# Reading the interface between a minibinder and a Fibrobacter STAS domain

The starting design was a helical minibinder of 77 residues, modelled against a STAS domain-containing protein from Fibrobacter sp.

Target sequence: MSEVDNLALEVTLKNSEDTPLLELTGRIVDADVKKFQRRIEQLYKKKHQQIVVDVSHATFMDSHGLGTIVYYHTLMQKEKRVLVILNANPDRASYLNRLFELTNLDKVLKIVQHL

Starting binder: MREEIERLVEAASSDGMRELLLALVASVLGGDDDLSAEEKVARALDFIRRADDFFTTEAKEYERRRRRRRRRRRRRQ

In silico complex, binder last:
């Protein structure tokens, strides 16, 4: 019960050959952001035309985690590549939904509820 | 407005916030739209102000509520 709020970040790579999907589960904070950074950098260097970052199961994200997303969005956009943010969480009051809405970044990032 | 962007980035409360603010500026200034330089600066400032507000208010409130939920569950166990 209390462990839901404290789930350490797990980063899982799926569908690595055609359109890689990086699934983020738990809290994207502090040192755990480096786990995310290393995995997305590896995918970025492989020159995939599209990379999906799935935050549907993320419960929290600090400014460093958000900055990582914006950074790779910008790099990929300049190369005519697409970073897709998958957020299938239907709860409009969830932290991630509030984050993207209140920062207006849902108007810059390509955020989808389903692929 | 540029001076205010520089001030806000310089005043960032953490390395993570500073990195976010710099990424927001780069995203807006490098955009492929028809906005003038002044319009891009104003847009970047809007994103910076919104991000700063979110992480100094909403994010902190969320974590405060999370810590309260943990204390209540521990007492009941």
């Amino acid at each position: 019960m209390s462990e839901v709020d404290n789930l350490a970040l797990e980063v899982t790579l799926k569908n690595s050959e055609d359109t890689p999907l990086l699934e983020l589960t738990g809290r994207i904070v502090d040192a755990d952001v480096k786990k995310f950074q290393r995995r997305i950098e590896q995918l970025y260097k492989k020159k995939h035309q599209q990379i999906v970052v799935d935050v549907s199961h993320a419960t929290f994200m600090d400014s460093h985690g958000l900055g990582t997303i914006v950074y790779y969005h910008t790099l990929m956009q300049k190369e005519k590549r697409v970073l897709v943010i998958l957020n299938a969480n239907p709860d409009r009051a969830s932290y991630l939904n509030r984050l993207f809405e209140l920062t207006n970044l849902d108007k810059v990032l390509k955020i989808v509820q389903h692929l | 407005m540029r001076e205010e962007i520089e001030r806000l980035v310089e005043a960032a409360s953490s390395d993570g916030m500073r990195e976010l603010l710099l990424a927001l500026v780069a995203s807006v200034l490098g955009g492929d739209d028809d906005l003038s330089a002044e319009e891009k600066v104003a847009r970047a400032l809007d994103f910076i102000r919104r991000a700063d507000d979110f992480f100094t208010t909403e994010a902190k409130e969320y974590e405060r509520r999370r810590r309260r939920r943990r204390r209540r569950r521990r007492r009941r166990q």

The structures and binding effects described here were computed, and experiments would be needed to confirm them.

The binder met the target with its second and third helices. On helix 2, Met17 and Glu19 hydrogen-bonded to target Ser63 and His64, while Leu20, Ala23 and Leu24 lay along the same target helix. On helix 3, Phe47, Arg50, Phe54 and Phe55 covered a largely nonpolar surface that included target Leu66, Tyr95, Leu99, Thr103 and Leu105. Farther along, Glu58 and Glu63 formed salt bridges with target Arg98 and Arg27, and an arginine-rich tail reached the target's N-terminal residues.

Each mutant was built from and compared with the working design, meaning the best one so far.

## 1. G31Q

The predicted effect of G31Q was to improve binding over the starting design. Gly31, in a binder loop, had made no steady contact, and glutamine only grazed target Gln77. So light a touch hardly explained the gain, though replacing a flexible glycine may have steadied the loop. G31Q was carried forward.

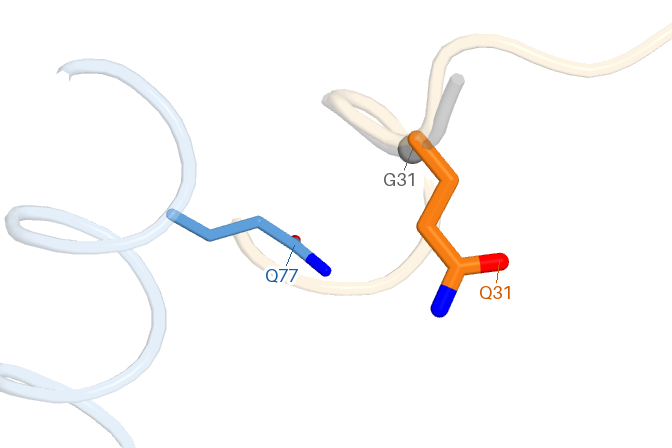
G31Q beside target Gln77, with the old side chain gray, the new one orange and target residues blue. Each close-up shows one of several predicted models, with close polar atoms joined by dashes; a bond that most other predictions lack is treated as absent in the text.

## 2. R43G+R50Q

Introduced together, R43G+R50Q severely impaired predicted binding. Binder position 43 had no steady contact before or after. Gln50 kept the arginine's packing against target Thr103 and Asn104 and added a hydrogen bond to Asn104, so lost contacts were not the explanation. Glycine may have weakened helix 3, or the missing charges may have mattered.

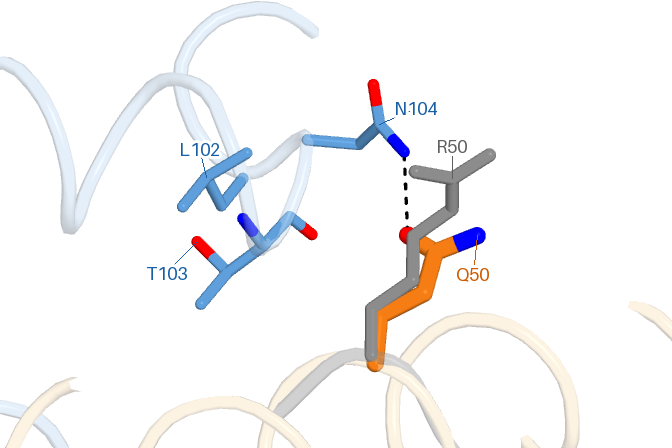
R50Q with target Leu102, Thr103 and Asn104.

## 3. L24I+F55N

The L24I+F55N mutant was expected to bind far less avidly than the working design, and it could not be placed reliably on the target. Binder Leu24 had rested on target Val70 and Leu105, and Phe55 on target Asp62, Ser63, Leu66 and Leu99. A small polar amide was probably a poor substitute for a ring between leucines, although the branching of Ile24 could also have contributed.

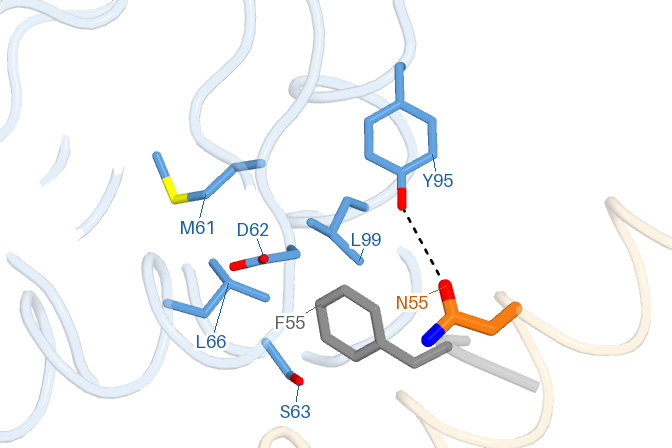
F55N with target Asp62, Ser63, Leu66 and Leu99.

## 4. M17Q+R73L

The M17Q+R73L mutant was dropped, with worse predicted binding. Binder Gln17 preserved the backbone hydrogen bond to target Ser63 but lost methionine's packing there. In the working design, Arg73 had formed a salt bridge with target Glu3, which uncharged leucine could not replace. Either loss could have caused the decline.

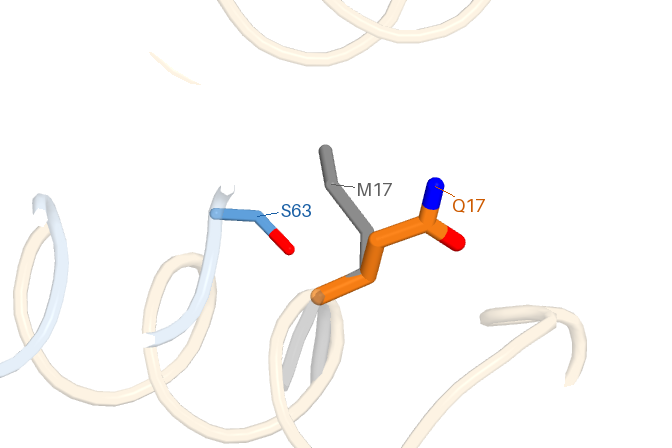
M17Q next to target Ser63.

## 5. R43Q+F54I

After R43Q+F54I, the binder was predicted to hold the target far more loosely, and its position became uncertain. Binder Arg43 had made no steady contact, whereas Phe54 had spanned target Tyr95, Arg98, Leu99, Leu102 and Thr103. Isoleucine is hydrophobic but lacks the ring's reach and flat face, which made F54I the likelier, though unproven, cause.

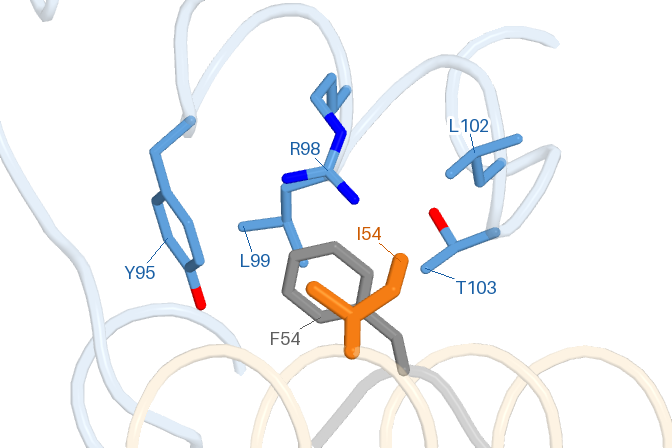
F54I with target Tyr95, Arg98, Leu99, Leu102 and Thr103.

## 6. R50L+A59I

R50L+A59I gave a much worse binder in the prediction. Leu50 still lay against target Thr103 and Asn104, while position 59 exchanged target Tyr95 for Phe60. Binder Tyr62 lost both its packing on target Tyr95 and its hydrogen bond to the target's Thr59 backbone, and binder Glu58 left target Leu102. The bulkier Ile59 may have crowded its neighbours, although this was also another poor result for a mutant lacking Arg50.

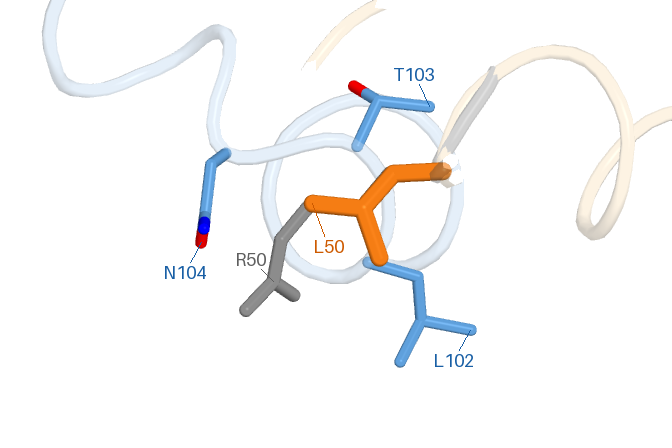
R50L with target Leu102, Thr103 and Asn104.

## 7. L24F

What L24F did to predicted binding was to reduce it sharply. The ring kept target Leu105 but touched Val108 in place of Val70. Nearby contacts rearranged: binder Leu20 gave up target Ser63 and gained Val70, and binder Phe47 traded target Asn104 and Val108 for Thr103. A new backbone hydrogen bond from binder Gly16 to target His64 did not compensate. The site apparently fitted leucine better than a larger hydrophobic group.

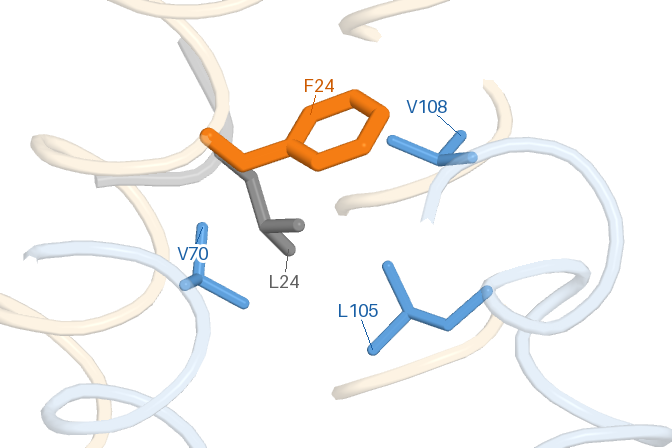
L24F among target Val70, Leu105 and Val108.

## 8. G30S+F47R

When introduced into the working design, G30S+F47R improved predicted binding. Ser30, on helix 2, packed against target Lys78, where glycine had made no steady contact. Binder Phe47 had lain on target Asn104, Leu105 and Val108, whereas arginine only brushed Thr103, Leu105 and Val108. The new serine contact or a more polar interface edge might have helped, but the effects were not separated. Both substitutions joined G31Q in the working design.

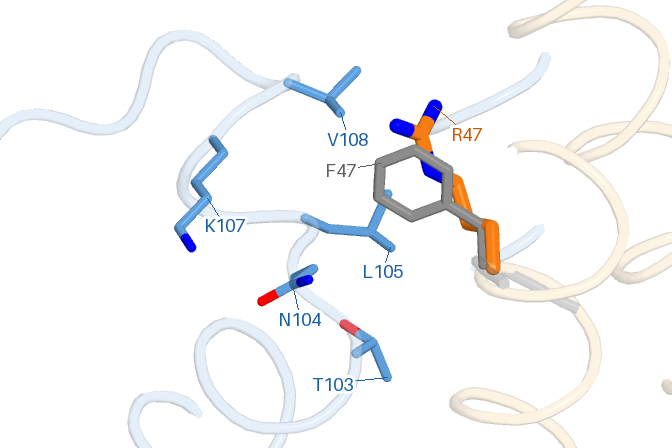
F47R near target Thr103, Asn104, Leu105 and Val108.

## 9. F54Y+R70W

The F54Y+R70W mutant was predicted to bind much less avidly than the working design. Binder Tyr54 hydrogen-bonded to the backbone of target Tyr95 but lost phenylalanine's packing on target Arg98 and Thr103. Trp70 scarcely reached target Asn6, on which the arginine had rested. Accommodating the hydroxyl may have pulled the ring from a better fit, though a cost from tryptophan was not excluded.

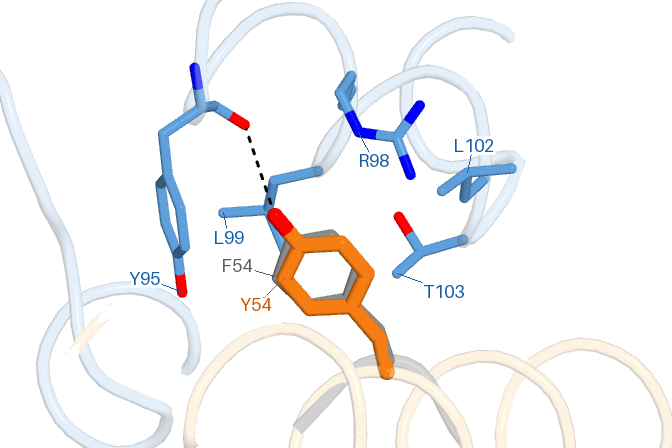
F54Y with target Tyr95, Arg98, Leu99, Leu102 and Thr103.

## 10. D32Y+R66W

The D32Y+R66W mutant was set aside, its predicted binding far worse. Binder position 32 had no steady contact with either side chain. Arg66 had packed on target Asp5 and Arg27 and hydrogen-bonded to Asn6, whereas tryptophan only packed on Asn6. The binder also shifted, breaking the hydrogen bonds from its Met17 and Glu19 to target Ser63 and His64. This mutant alone could not show which substitution moved it.

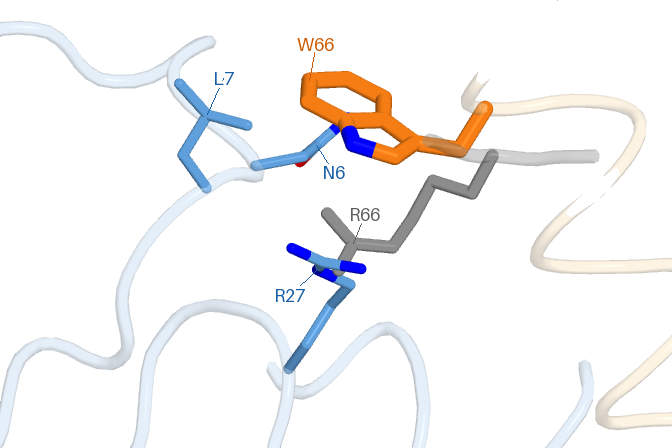
R66W with target Asn6, Leu7 and Arg27, the old binder laid onto the new pose.

## 11. L20A+F55V

With L20A+F55V, the modelled hold on the target was far looser, and no trustworthy arrangement emerged. Binder Leu20 had covered target Ser63, Leu66 and Gly67, and Phe55 had shared Ser63 and Leu66 with it. Shrinking both probably left this patch underfilled, even though the replacements were nonpolar.

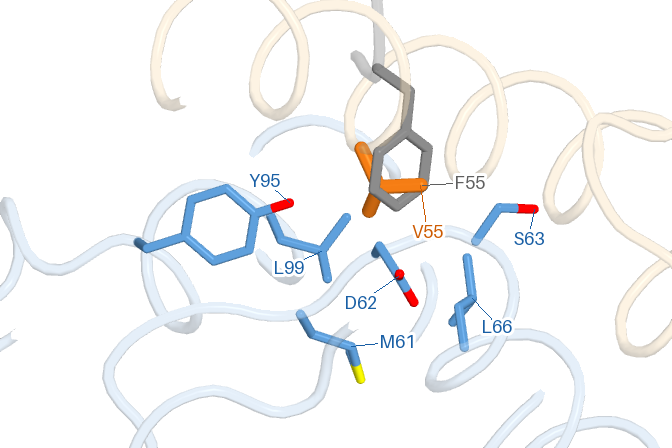
F55V with target Asp62, Ser63, Leu66 and Leu99.

## 12. G16W

G16W made for a far worse predicted binder. Gly16, on helix 2, had only skimmed target Ser63 and His64. Tryptophan packed against both, but the hydrogen bonds from binder Met17 and Glu19 disappeared, as did the contact between binder Phe54 and target Thr103. Glycine's lack of a side chain had probably allowed the helices to approach closely.

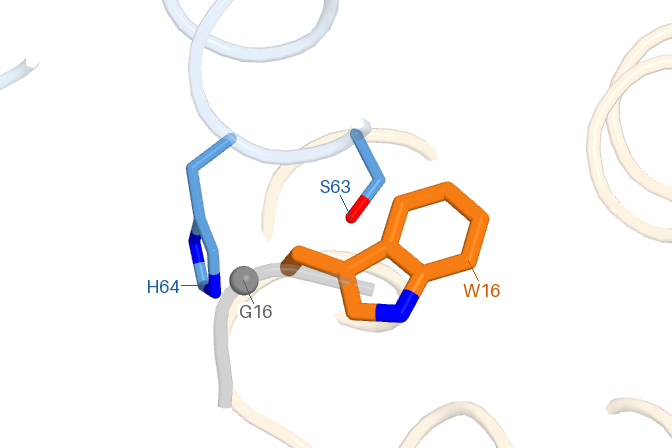
G16W against target Ser63 and His64.

## 13. R66W

On its own, R66W did essentially nothing to predicted binding, and it was not kept. Tryptophan retained packing on target Arg27 while giving up target Asp5 and Asn6. Removing the repulsion between binder Arg66 and target Arg27 may have offset those losses. This result pointed to D32Y as the trouble in mutant 10.

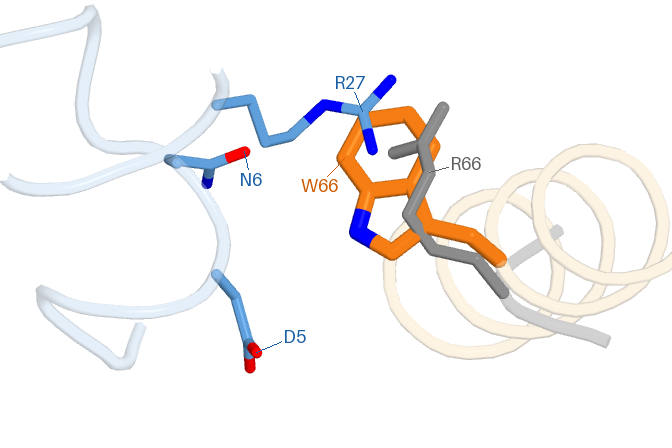
R66W with target Asp5, Asn6 and Arg27.

## 14. D53Y+R70T

Introducing D53Y+R70T had no appreciable effect on predicted binding. Neither aspartate nor tyrosine at binder position 53 made steady contact, and Thr70 replaced the arginine's packing on target Asn6 with a hydrogen bond. Both positions seemed to have some latitude, but the working design stayed as it was.

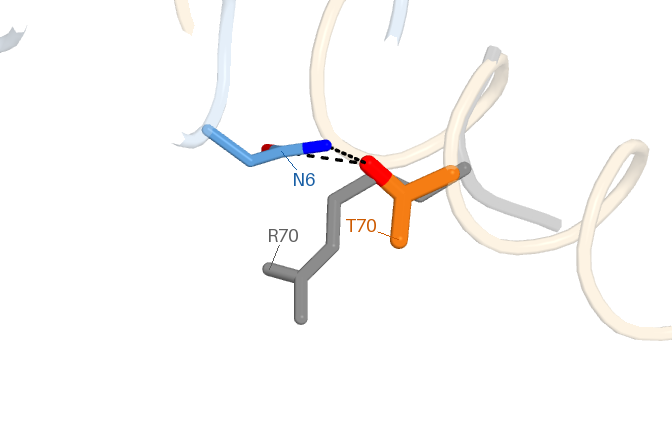
R70T beside target Asn6.

## 15. R47L+R66W

The R47L+R66W mutant was expected to bind about as avidly as the working design. Binder Leu47 exchanged the arginine's faint contacts for packing on target Asn104, and Trp66 lay against target Leu7 and Arg27. Binder Ser27 gained a hydrogen bond to target Thr74, while binder Leu24, Glu58 and Arg70 each lost some packing. Since R66W alone had been neutral, position 47 apparently did not require arginine. Neither substitution was adopted.

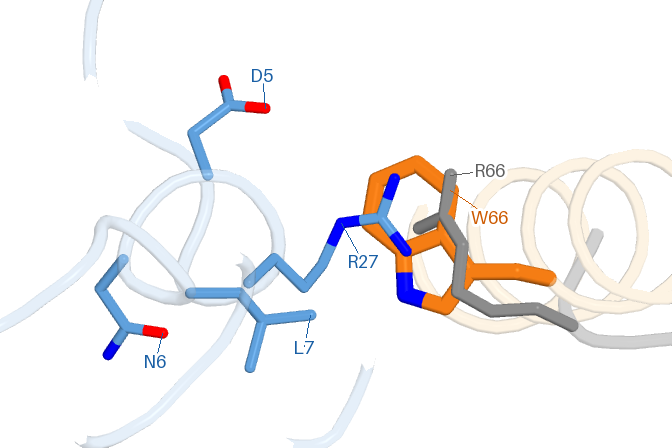
R66W, from the double mutant, with target Asp5, Asn6, Leu7 and Arg27.

## 16. A51E+R73K

The A51E+R73K mutant was discarded, with much weaker predicted binding and no dependable placement. Binder Ala51 had lightly touched target Thr103, and Arg73 had by now only grazed target Asn6. Lysine preserved the tail's charge, so the likelier cause was Glu51, which would have pushed a carboxylate toward the target's nonpolar surface.

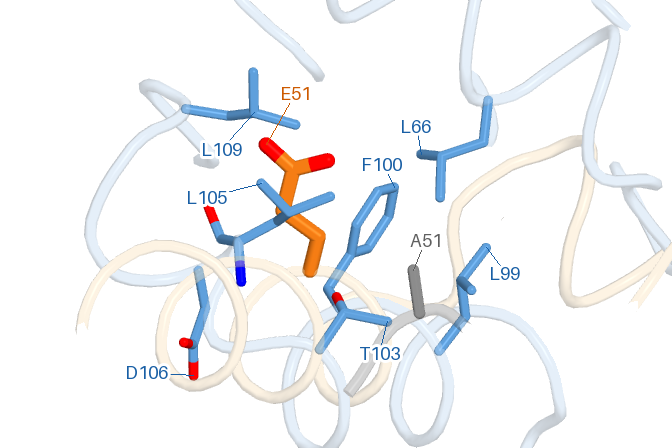
A51E laid onto the earlier design's pose, with target Leu66, Leu99, Phe100, Thr103 and Leu105.

## 17. L22I+R66H

After L22I+R66H, the binder was predicted to grip the target more loosely. Binder position 22 made no steady contact either way. His66 lost all of the arginine's contacts, including the packing on target Arg27 that tryptophan had kept in the neutral mutants. That loss may have mattered, or the branched Ile22 may have strained helix 2.

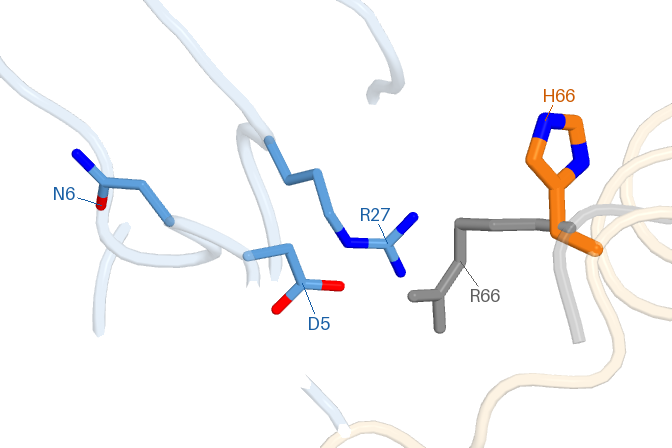
R66H with target Asp5, Asn6 and Arg27.

## 18. D32Y

D32Y yielded a much worse binder in the model. Although this loop position still had no steady contact, the pose shifted. Binder Met17 and Glu19 lost their hydrogen bonds to the target, and binder Leu24 left target Val70 and gained Thr103. D32Y was thus sufficient for a decline like that of mutant 10. The effect was presumably indirect, perhaps because aspartate helped shape the loop between the contacting helices.

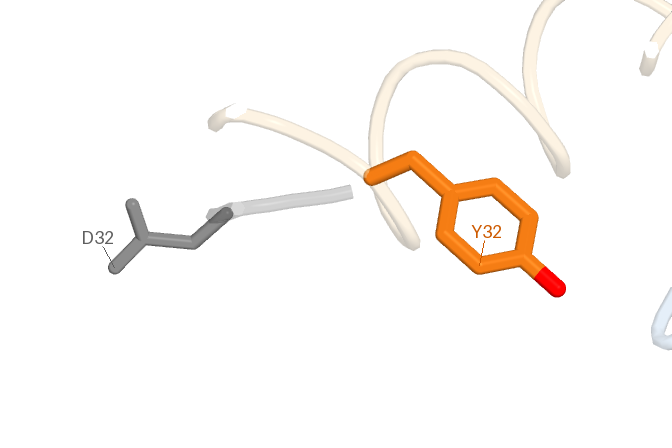
D32Y, with the old binder laid onto the new pose and no target residue close enough to draw.

## 19. G16M

The computed effect of G16M was to reduce binding greatly. Where glycine had skimmed target Ser63 and His64, methionine packed on target Gln37, Gly67, Thr68 and Tyr71 in a shifted pose. The hydrogen bonds from binder Met17 and Glu19 broke again, and binder Leu24 lost target Val70. Even a flexible side chain seemed too bulky here, as the rigid tryptophan had.

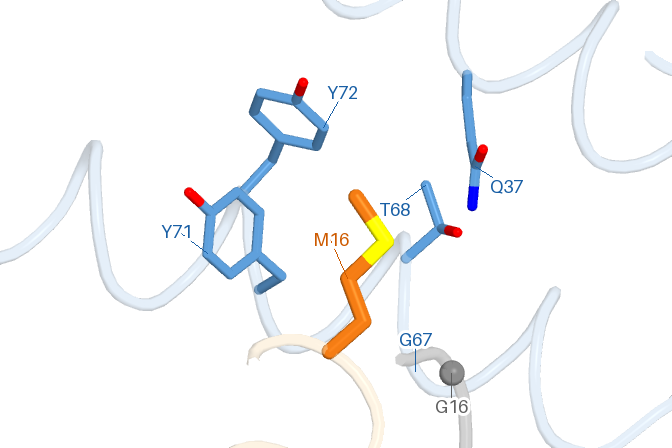
G16M with target Gln37, Gly67, Thr68 and Tyr71, the old binder laid onto the new pose.

## The final design and what the target wanted

The best design was mutant 8, carrying G30S+G31Q+F47R. It was predicted to bind far better than the starting design, with a confidently modelled interface.

Final binder: MREEIERLVEAASSDGMRELLLALVASVLSQDDDLSAEEKVARALDRIRRADDFFTTEAKEYERRRRRRRRRRRRRQ

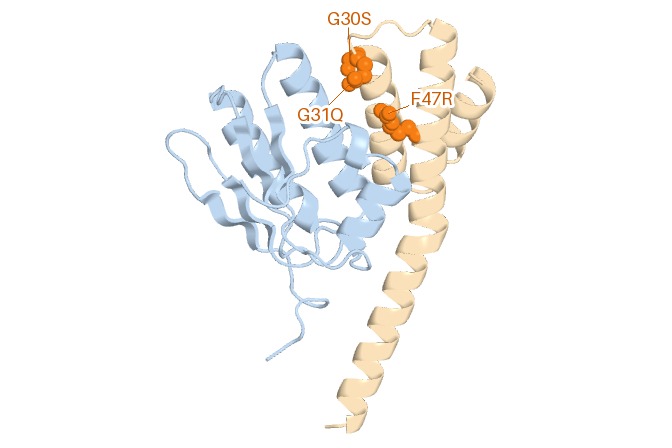
The final complex, with the target pale blue, the binder pale orange and side chains that differ from the start shown as orange spheres.

The predictions favored a closely fitted hydrophobic core: binder Leu20 and Leu24 against target Leu66, Val70 and Leu105, and binder Phe54 and Phe55 over the surface around target Tyr95 and Leu99. Mutants with smaller, larger or more polar residues there all fared badly, although only L24F was tested alone.

Around that core, they favored glycine at binder position 16, preserving the hydrogen bonds from Met17 and Glu19 to target Ser63 and His64. Paired substitutions argued more tentatively for keeping alanine at binder positions 51 and 59 and arginine at 50. The salt bridges from binder Glu58 and Glu63 to target Arg98 and Arg27 persisted in the final design but were never tested directly.

The predicted gains came at the edges, with polar residues at binder positions 30 and 31, near target Lys78 and Gln77. Position 47 accepted arginine or leucine, and the tail tolerated some changes without benefit. The predictions argued against adding bulk at close approaches, trading core packing for a hydrogen bond, and assuming that a residue away from the target, such as binder Asp32, was free to change.